# Minibinder variants against an archaeal thioredoxin

Target, a thioredoxin from Archaea: MKELVKREDSKALHVTDSSFDVLLRKYNLLVIDCWAPWCGPCRMLSPIIDELASRYVGKIVFGKLNVDENPEIPMRFGVNSIPTLLIFKEGKLVDRIVGAVPKVQLESILAKHV

Starting binder: PSEEEMRAFIREARRFLREVEGIDDPEVQHKYGVLLQGVEDLERAVGSSFWYNAYRLAMAARLQLRRAVRRAARRAQ

Computed backbone of the complex, before any changes:
């Protein structure tokens, strides 16, 4: 039986202030989860992001950015609370999701941009 | 933190910015700008629901500037 070729973007990427611009240029649809260790709702969202990264391989690239280590991107895009998902299409911020919303709602919003 | 603790942080951060102003190192100059922006955002956020997030981001920016200054000092030796 042939094994499926594993896709390198099937899991959420570790994103930093220094890697963000390279990733933004590399991927047509990039979703950044802004989180921090002290944020309880961020912990609930994290496994959902990993699941979606696997499901949307080839369509959406997900990244996780720790705001306690990487303040520049959150400042640049006006992230006022966490968790916040920033949705970038063709190098531009096109949407955001504030708060830990249910998976169904998250998928509905993401579908608008696929 | 309390409003007094936030204002003490702002005073300390602005003193630090003054102490490292003019270091001729590209990373230090960049991180200087990030902390300056973070302090200004925090000053605007005092009394709003955004204050804790603005405080955490400014703290992170201060840490990154301290690291950049230390790296620049090592490069100059």
């Amino acid at each position: 039986m042939k094994e499926l070729v594993k896709r390198e973007d099937s899991k959420a990427l570790h994103v930093t202030d220094s890697s963000f611009d390279v990733l933004l240029r590399k991927y047509n649809l990039l979703v950044i989860d802004c989180w921090a260790p002290w944020c309880g709702p961020c912990r609930m969202l994290s496994p959902i992001i990993d699941e979606l990264a696997s499901r949307y391989v080839g369509k959406i690239v997900f990244g996780k950015l720790n705001v306690d280590e990487n303040p520049e991107i959150p400042m640049r895009f006006g992230v006022n609370s966490i968790p916040t998902l920033l949705i970038f299409k063709e190098g531009k911020l096109v949407d955001r999701i504030v708060g830990a919303v249910p998976k169904v709602q998250l998928e509905s919003i993401l579908a608008k941009h696929v | 933190p309390s409003e007094e603790e936030m204002r003490a942080f702002i005073r300390e951060a602005r003193r630090f910015l003054r102490e490292v102003e003019g270091i001729d190192d590209p990373e230090v100059q960049h991180k200087y700008g990030v902390l300056l922006q973070g302090v200004e955002d925090l000053e605007r956020a005092v009394g709003s629901s955004f204050w804790y997030n603005a405080y955490r981001l400014a703290m992170a920016a201060r840490l990154q500037l301290r690291r950049a200054v230390r790296r620049a000092a090592r490069r100059a030796q």

All structures and binding outcomes here came from prediction, and none was measured.

## Trial 1: Y52→M and A61→M

Binder Y52 rested against target W38, and binder A61 against target P71. The predicted effect of replacing both with methionine was strongly unfavorable for binding.

No reliable binding position emerged. Losing an aromatic contact or crowding P71 could have been responsible, but the replacements were not tested separately.

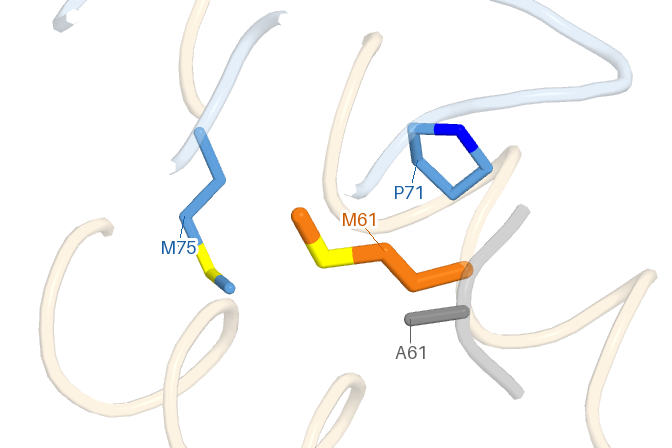
A61→M with target P71 and M75, showing the old side chain in gray, the new one in orange and target residues in blue. Only one of the repeated predictions is pictured each time, with dashes for its possible hydrogen bonds; some don't hold up in repeat predictions, and the text doesn't count them.

## Trial 2: K31→A and R56→N

Binder K31 formed a salt bridge with target E72, while binder R56 paired with target D68 and lay against W38. With both replaced, the binder ended up binding far worse in the prediction.

The complex could not be modelled with confidence. Both replacements removed a positive charge facing an acidic residue, so lost charge pairing was a plausible cause.

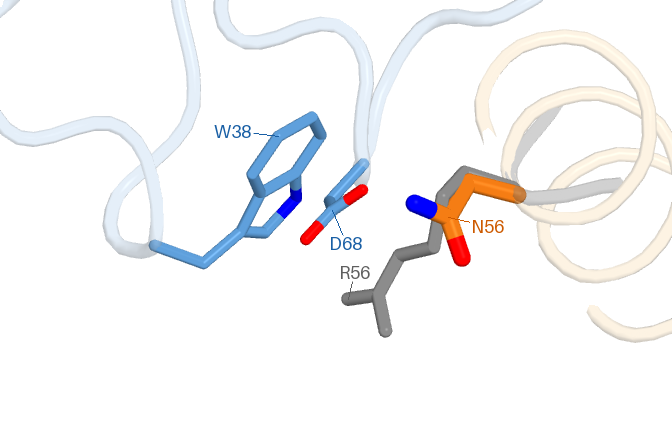
R56→N, overlaid on the earlier pose, with target W38 and D68.

## Trial 3: L57→V and Q64→K

Binder L57 sat among target V67, P71, P74 and M75, and binder Q64 hydrogen-bonded to the backbone of target E69. This variant's predicted affinity was far lower than that of the current lead.

Its placement was uncertain. Valine may have been too short for the hydrophobic patch, or lysine a poor substitute in the backbone bond.

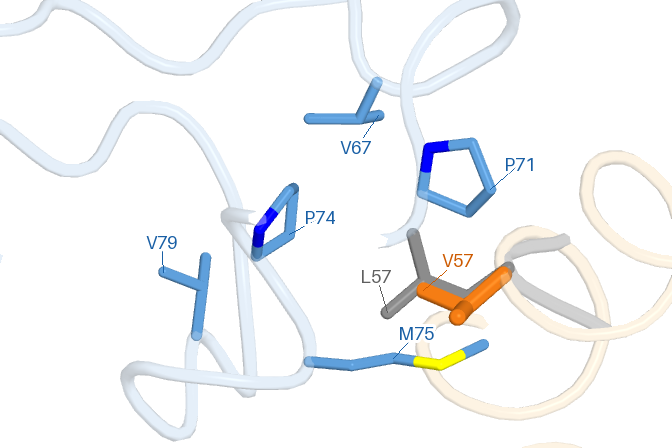
L57→V, overlaid on the earlier pose, with target V67, P71, P74, M75 and V79.

## Trial 4: D41→M and A61→L

Binder D41, in helix 2, only grazed target M75, while A61, in helix 3, met target P71. In the modelled complex, the pair of replacements sharply reduced affinity.

No dependable pose was found. As in trial 1, a larger residue at position 61 may have crowded P71, although neither trial isolated that change.

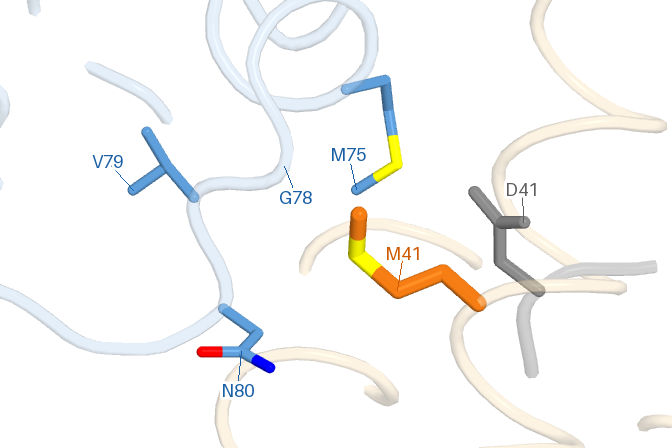
D41→M with target M75, G78, V79 and N80.

## Trial 5: F50→E

Binder F50, in helix 3, lay against N80 in a target loop. With glutamate in its place, binding was predicted to be greatly reduced.

The model gave no trustworthy arrangement to inspect. In this sequence background, exchanging a ring for a charged side chain may have unsettled the loop contact.

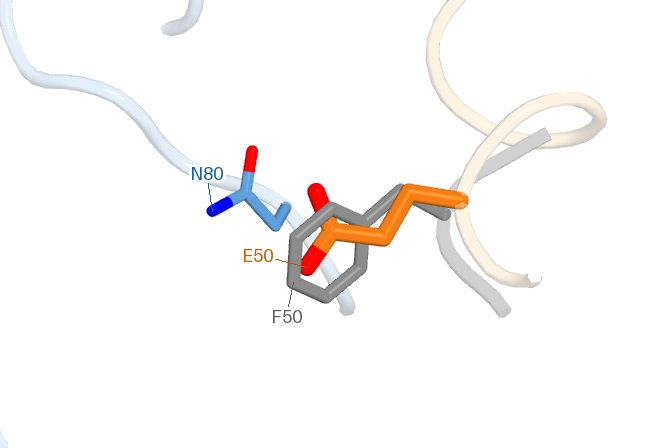
F50→E with target N80.

## Trial 6: N53→Q

Binder N53 hydrogen-bonded to the backbone of target V79 and touched N80. The computed grip of the glutamine variant loosened greatly.

Its contacts could not be assigned reliably. Glutamine carries the same amide one carbon farther out, which may have left that polar group without a suitable partner.

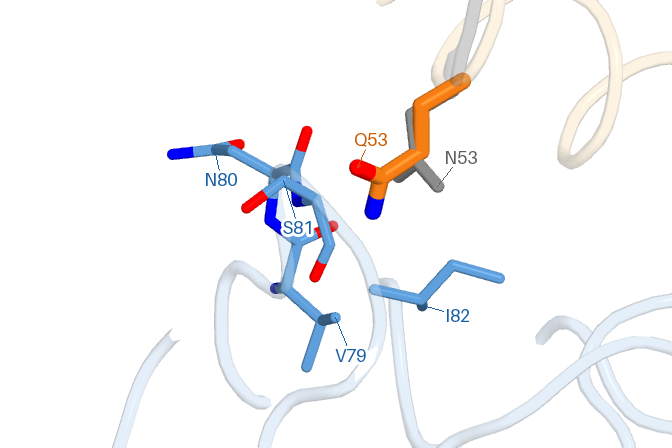
N53→Q, overlaid on the earlier pose, with target V79, N80, S81 and I82.

## Trial 7: L57→K and Q64→F

Binder L57 occupied the target's hydrophobic patch around P74, and binder Q64 bonded to the backbone of target E69. The joint effect of these replacements on predicted binding was highly unfavorable.

No convincing complex resulted. Burying a lysine charge is costly, and a phenylalanine side chain cannot reproduce glutamine's hydrogen bond, so either replacement could have contributed.

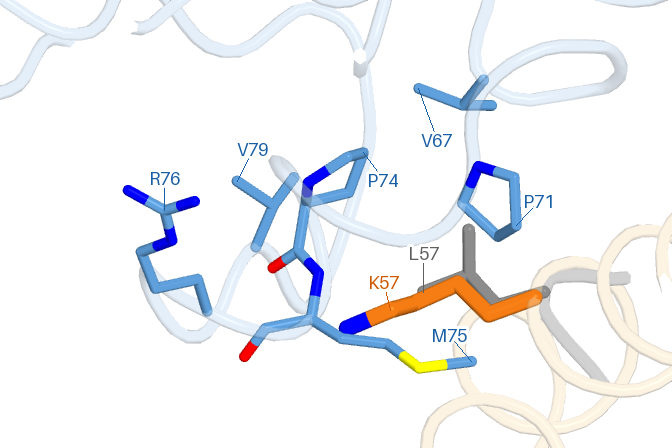
L57→K, overlaid on the earlier pose, with target V67, P71, P74, M75, R76 and V79.

## Trial 8: R56→I and L57→F

Binder R56 engaged target W38 and D68, and its neighbor L57 contacted target V67, P71, P74 and M75. As for this variant, its expected binding ended up far worse.

The pose was unresolved. Isoleucine could not keep the salt bridge, and phenylalanine may have fitted the patch poorly despite being hydrophobic. The starting design remained the current lead.

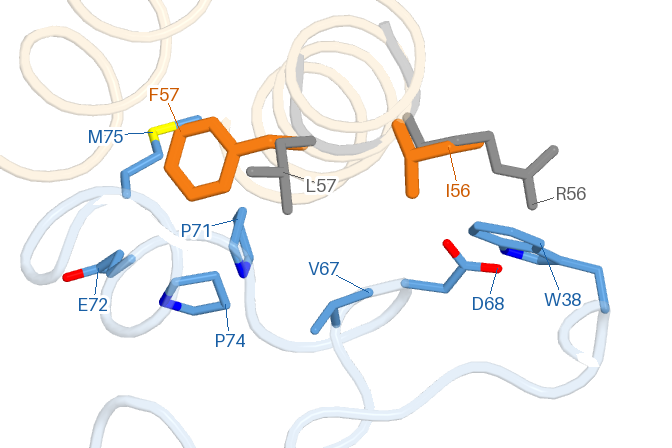
R56→I and L57→F, overlaid on the earlier pose, with target W38, V67, D68, P71, E72, P74 and M75.

## Trial 9: V39→I and F50→Y

Binder V39, in helix 2, had no persistent target contact, while F50 touched target N80. Predicted affinity was higher than for the current lead, and both replacements were carried forward.

Y50 still lay against N80, and I39 made no lasting contact, so the contacts did not explain the gain. Tyrosine's hydroxyl may have suited the polar surroundings, or isoleucine may have stabilized the binder itself.

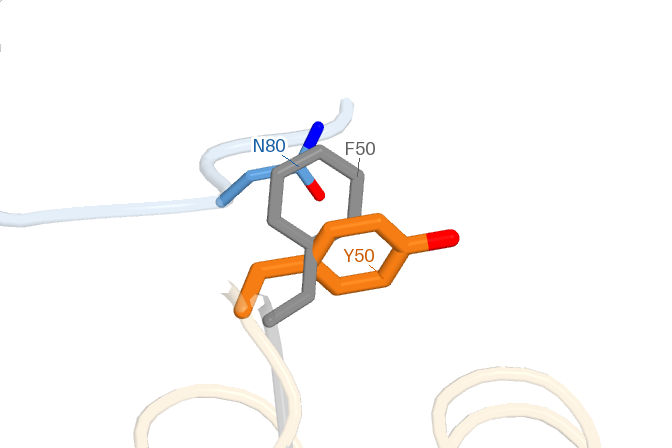
F50→Y with target N80.

## Trial 10: N53→L

Binder N53 touched target N80 and hydrogen-bonded to the backbone of V79. Leucine was an affinity-enhancing replacement in the modelled complex, and this variant became the current lead.

L53 gave up the hydrogen bond but nestled against target W38, V79, N80 and S81. Broader packing probably outweighed the lost bond. Together with the glutamine result, this suggested that the site accepted extra bulk more readily when it was nonpolar.

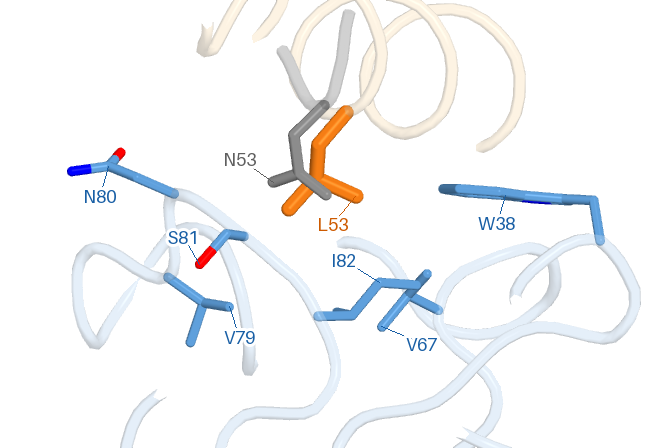
N53→L with target W38, V67, V79, N80, S81 and I82.

## Trial 11: L63→R

Binder L63, in helix 3, had no consistent contact with the target. With arginine there, predicted binding was roughly maintained, and the current lead stayed.

R63 formed a hydrogen bond to the backbone of target D68. Competition from water and the cost of restraining a flexible side chain may have cancelled its benefit.

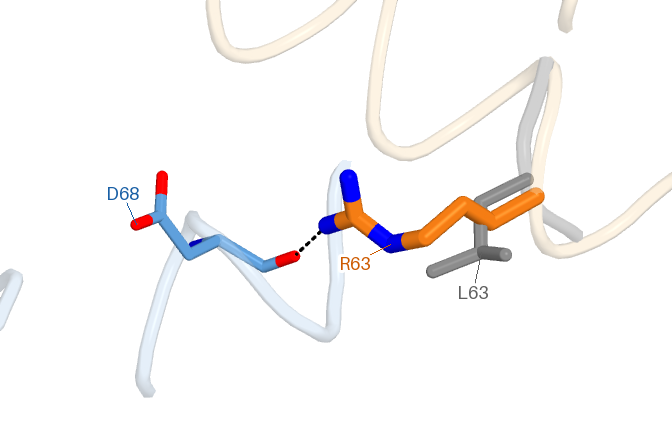
L63→R with target D68.

## Trial 12: A60→G and Q64→R

Binder A60 sat against target D68 and P71, and binder Q64 bonded to the backbone of target E69. The variant's predicted grip loosened, and neither replacement was kept.

G60 only brushed D68 and P71, whereas R64 retained the backbone bond and also leaned on E69. Elsewhere, binder Q37 lost a contact it had made with target M75. Glycine's missing methyl group and weak helix preference offered a likely explanation, though arginine could not be cleared.

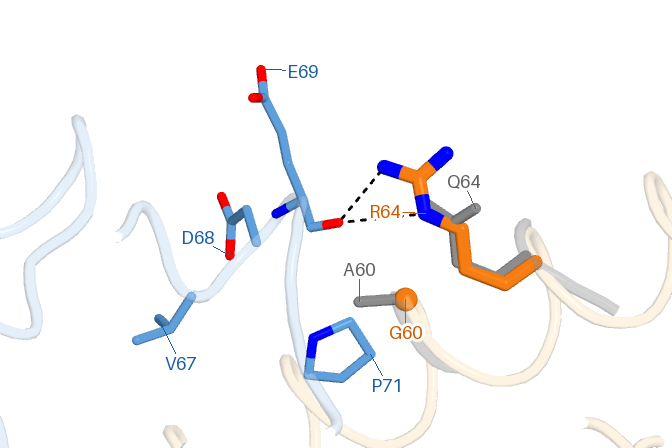
A60→G and Q64→R with target V67, D68, E69 and P71.

## Trial 13: I39→V and L63→R

Neither binder I39 nor L63 touched the target steadily. The computed effect of replacing them was about neutral for binding, leaving the current lead in place.

R63 again bonded to the backbone of target D68, and V39 had no stable contact. Binder Q64 gained contact with target P71, while binder Q37 and A60 lost theirs with target M75 and D68, respectively. Since L63→R alone had also been neutral, position 39 seemed to matter little, pointing indirectly to tyrosine in trial 9.

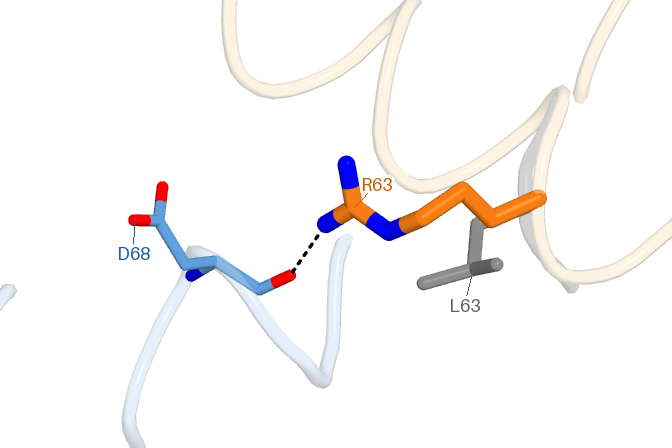
L63→R with target D68.

## Trial 14: R67→Q

Binder R67 had formed a salt bridge with target E69 in the starting design but had no regular partner in the current lead. With glutamine, the binder was predicted to bind about as well as before, and R67 was retained.

Q67 also lacked a steady contact, which probably explained the tolerance. Elsewhere, binder Q64 met target P71, and binder A60 parted from target D68.

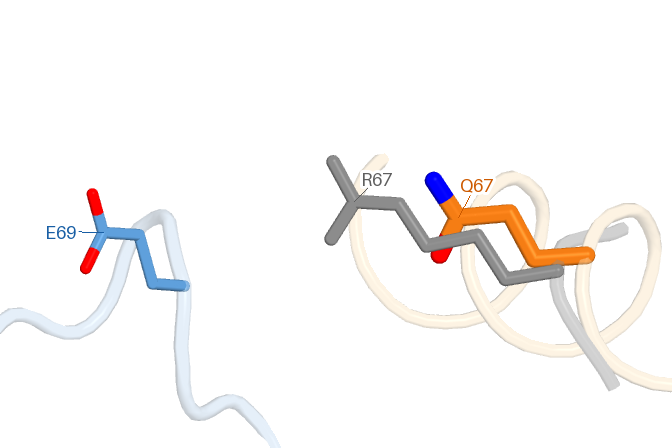
R67→Q with target E69.

## Trial 15: Y50→E and W51→A

Binder Y50 rested on target N80, while W51 made no sustained target contact. Modelled affinity was higher than for the current lead, and both replacements were adopted.

E50 still touched N80, and A51 had no steady partner. Binder Q64 gained target P71 and binder A60 lost target D68, but those shifts had also accompanied neutral results, so the contacts did not account for the improvement.

Glutamate at position 50 had fared far worse in trial 5. Its effect apparently depended on context, perhaps on anchoring by L53 or removal of the bulky neighboring tryptophan.

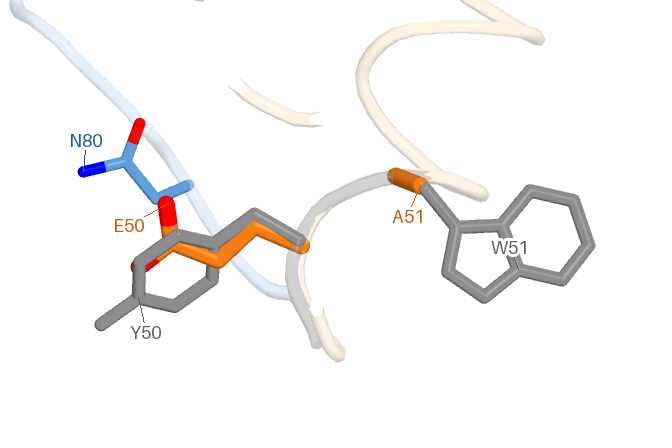
Y50→E and W51→A with target N80.

## Trial 16: E50→T

Binder E50 lay against target N80. The threonine variant's expected grip neither tightened nor loosened appreciably, so E50 stayed.

T50 preserved the contact, suggesting that negative charge was not needed there in this background.

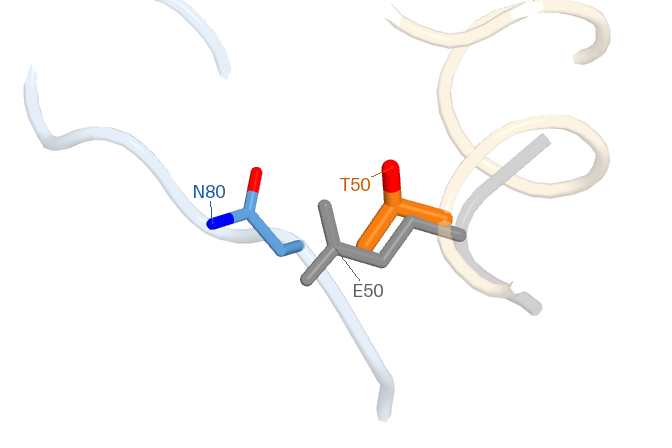
E50→T with target N80.

## Final design

The best design overall came from trial 15 and carried V39→I, F50→E, W51→A and N53→L relative to the start. Its predicted binding was far better than the starting binder's, and its interface was modelled with confidence.

Final sequence: PSEEEMRAFIREARRFLREVEGIDDPEVQHKYGVLLQGIEDLERAVGSSEAYLAYRLAMAARLQLRRAVRRAARRAQ

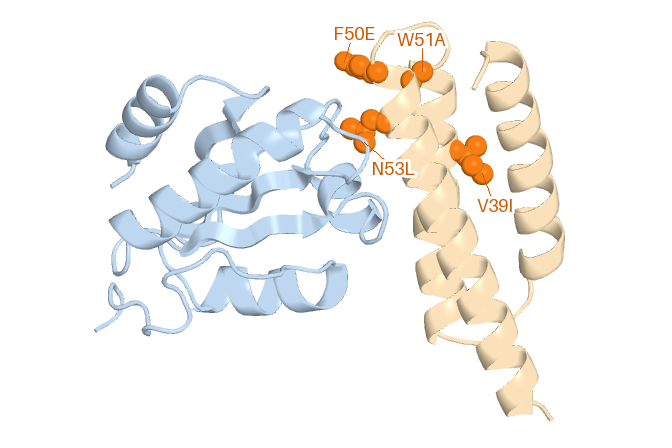
The whole final complex, with the target in pale blue, the binder in pale orange and side chains that differ from the start as orange spheres.

## What the predictions favored

The predictions favored a hydrophobic center on binder helix 3. Leucine at 53 covered target W38 and the loop from V79 to I82, and it was the only replacement to improve predicted binding when tested alone. Leucine at 57 fitted against target V67, P71, P74 and M75. Nearby, aromatic binder Y52 met target W38, and small binder A60 met target P71.

Polar contacts surrounded this center. Positive binder residues K31 and R56 paired with target E72 and D68, respectively, while binder H30 hydrogen-bonded to E72 and binder Q64 to the backbone of target E69. On helix 2, binder V34 and Q37 covered target M75. Binder positions 39, 63 and 67 tolerated the alternatives tried, whereas position 50 appeared to depend on the rest of the sequence.

The predictions argued against glutamine at 53. On the less direct evidence of paired replacements, they also disfavored shorter, charged or aromatic residues at 57, glycine at 60, bulk at 61, loss of the ring at 52, and removal of the positive charges at 31 and 56.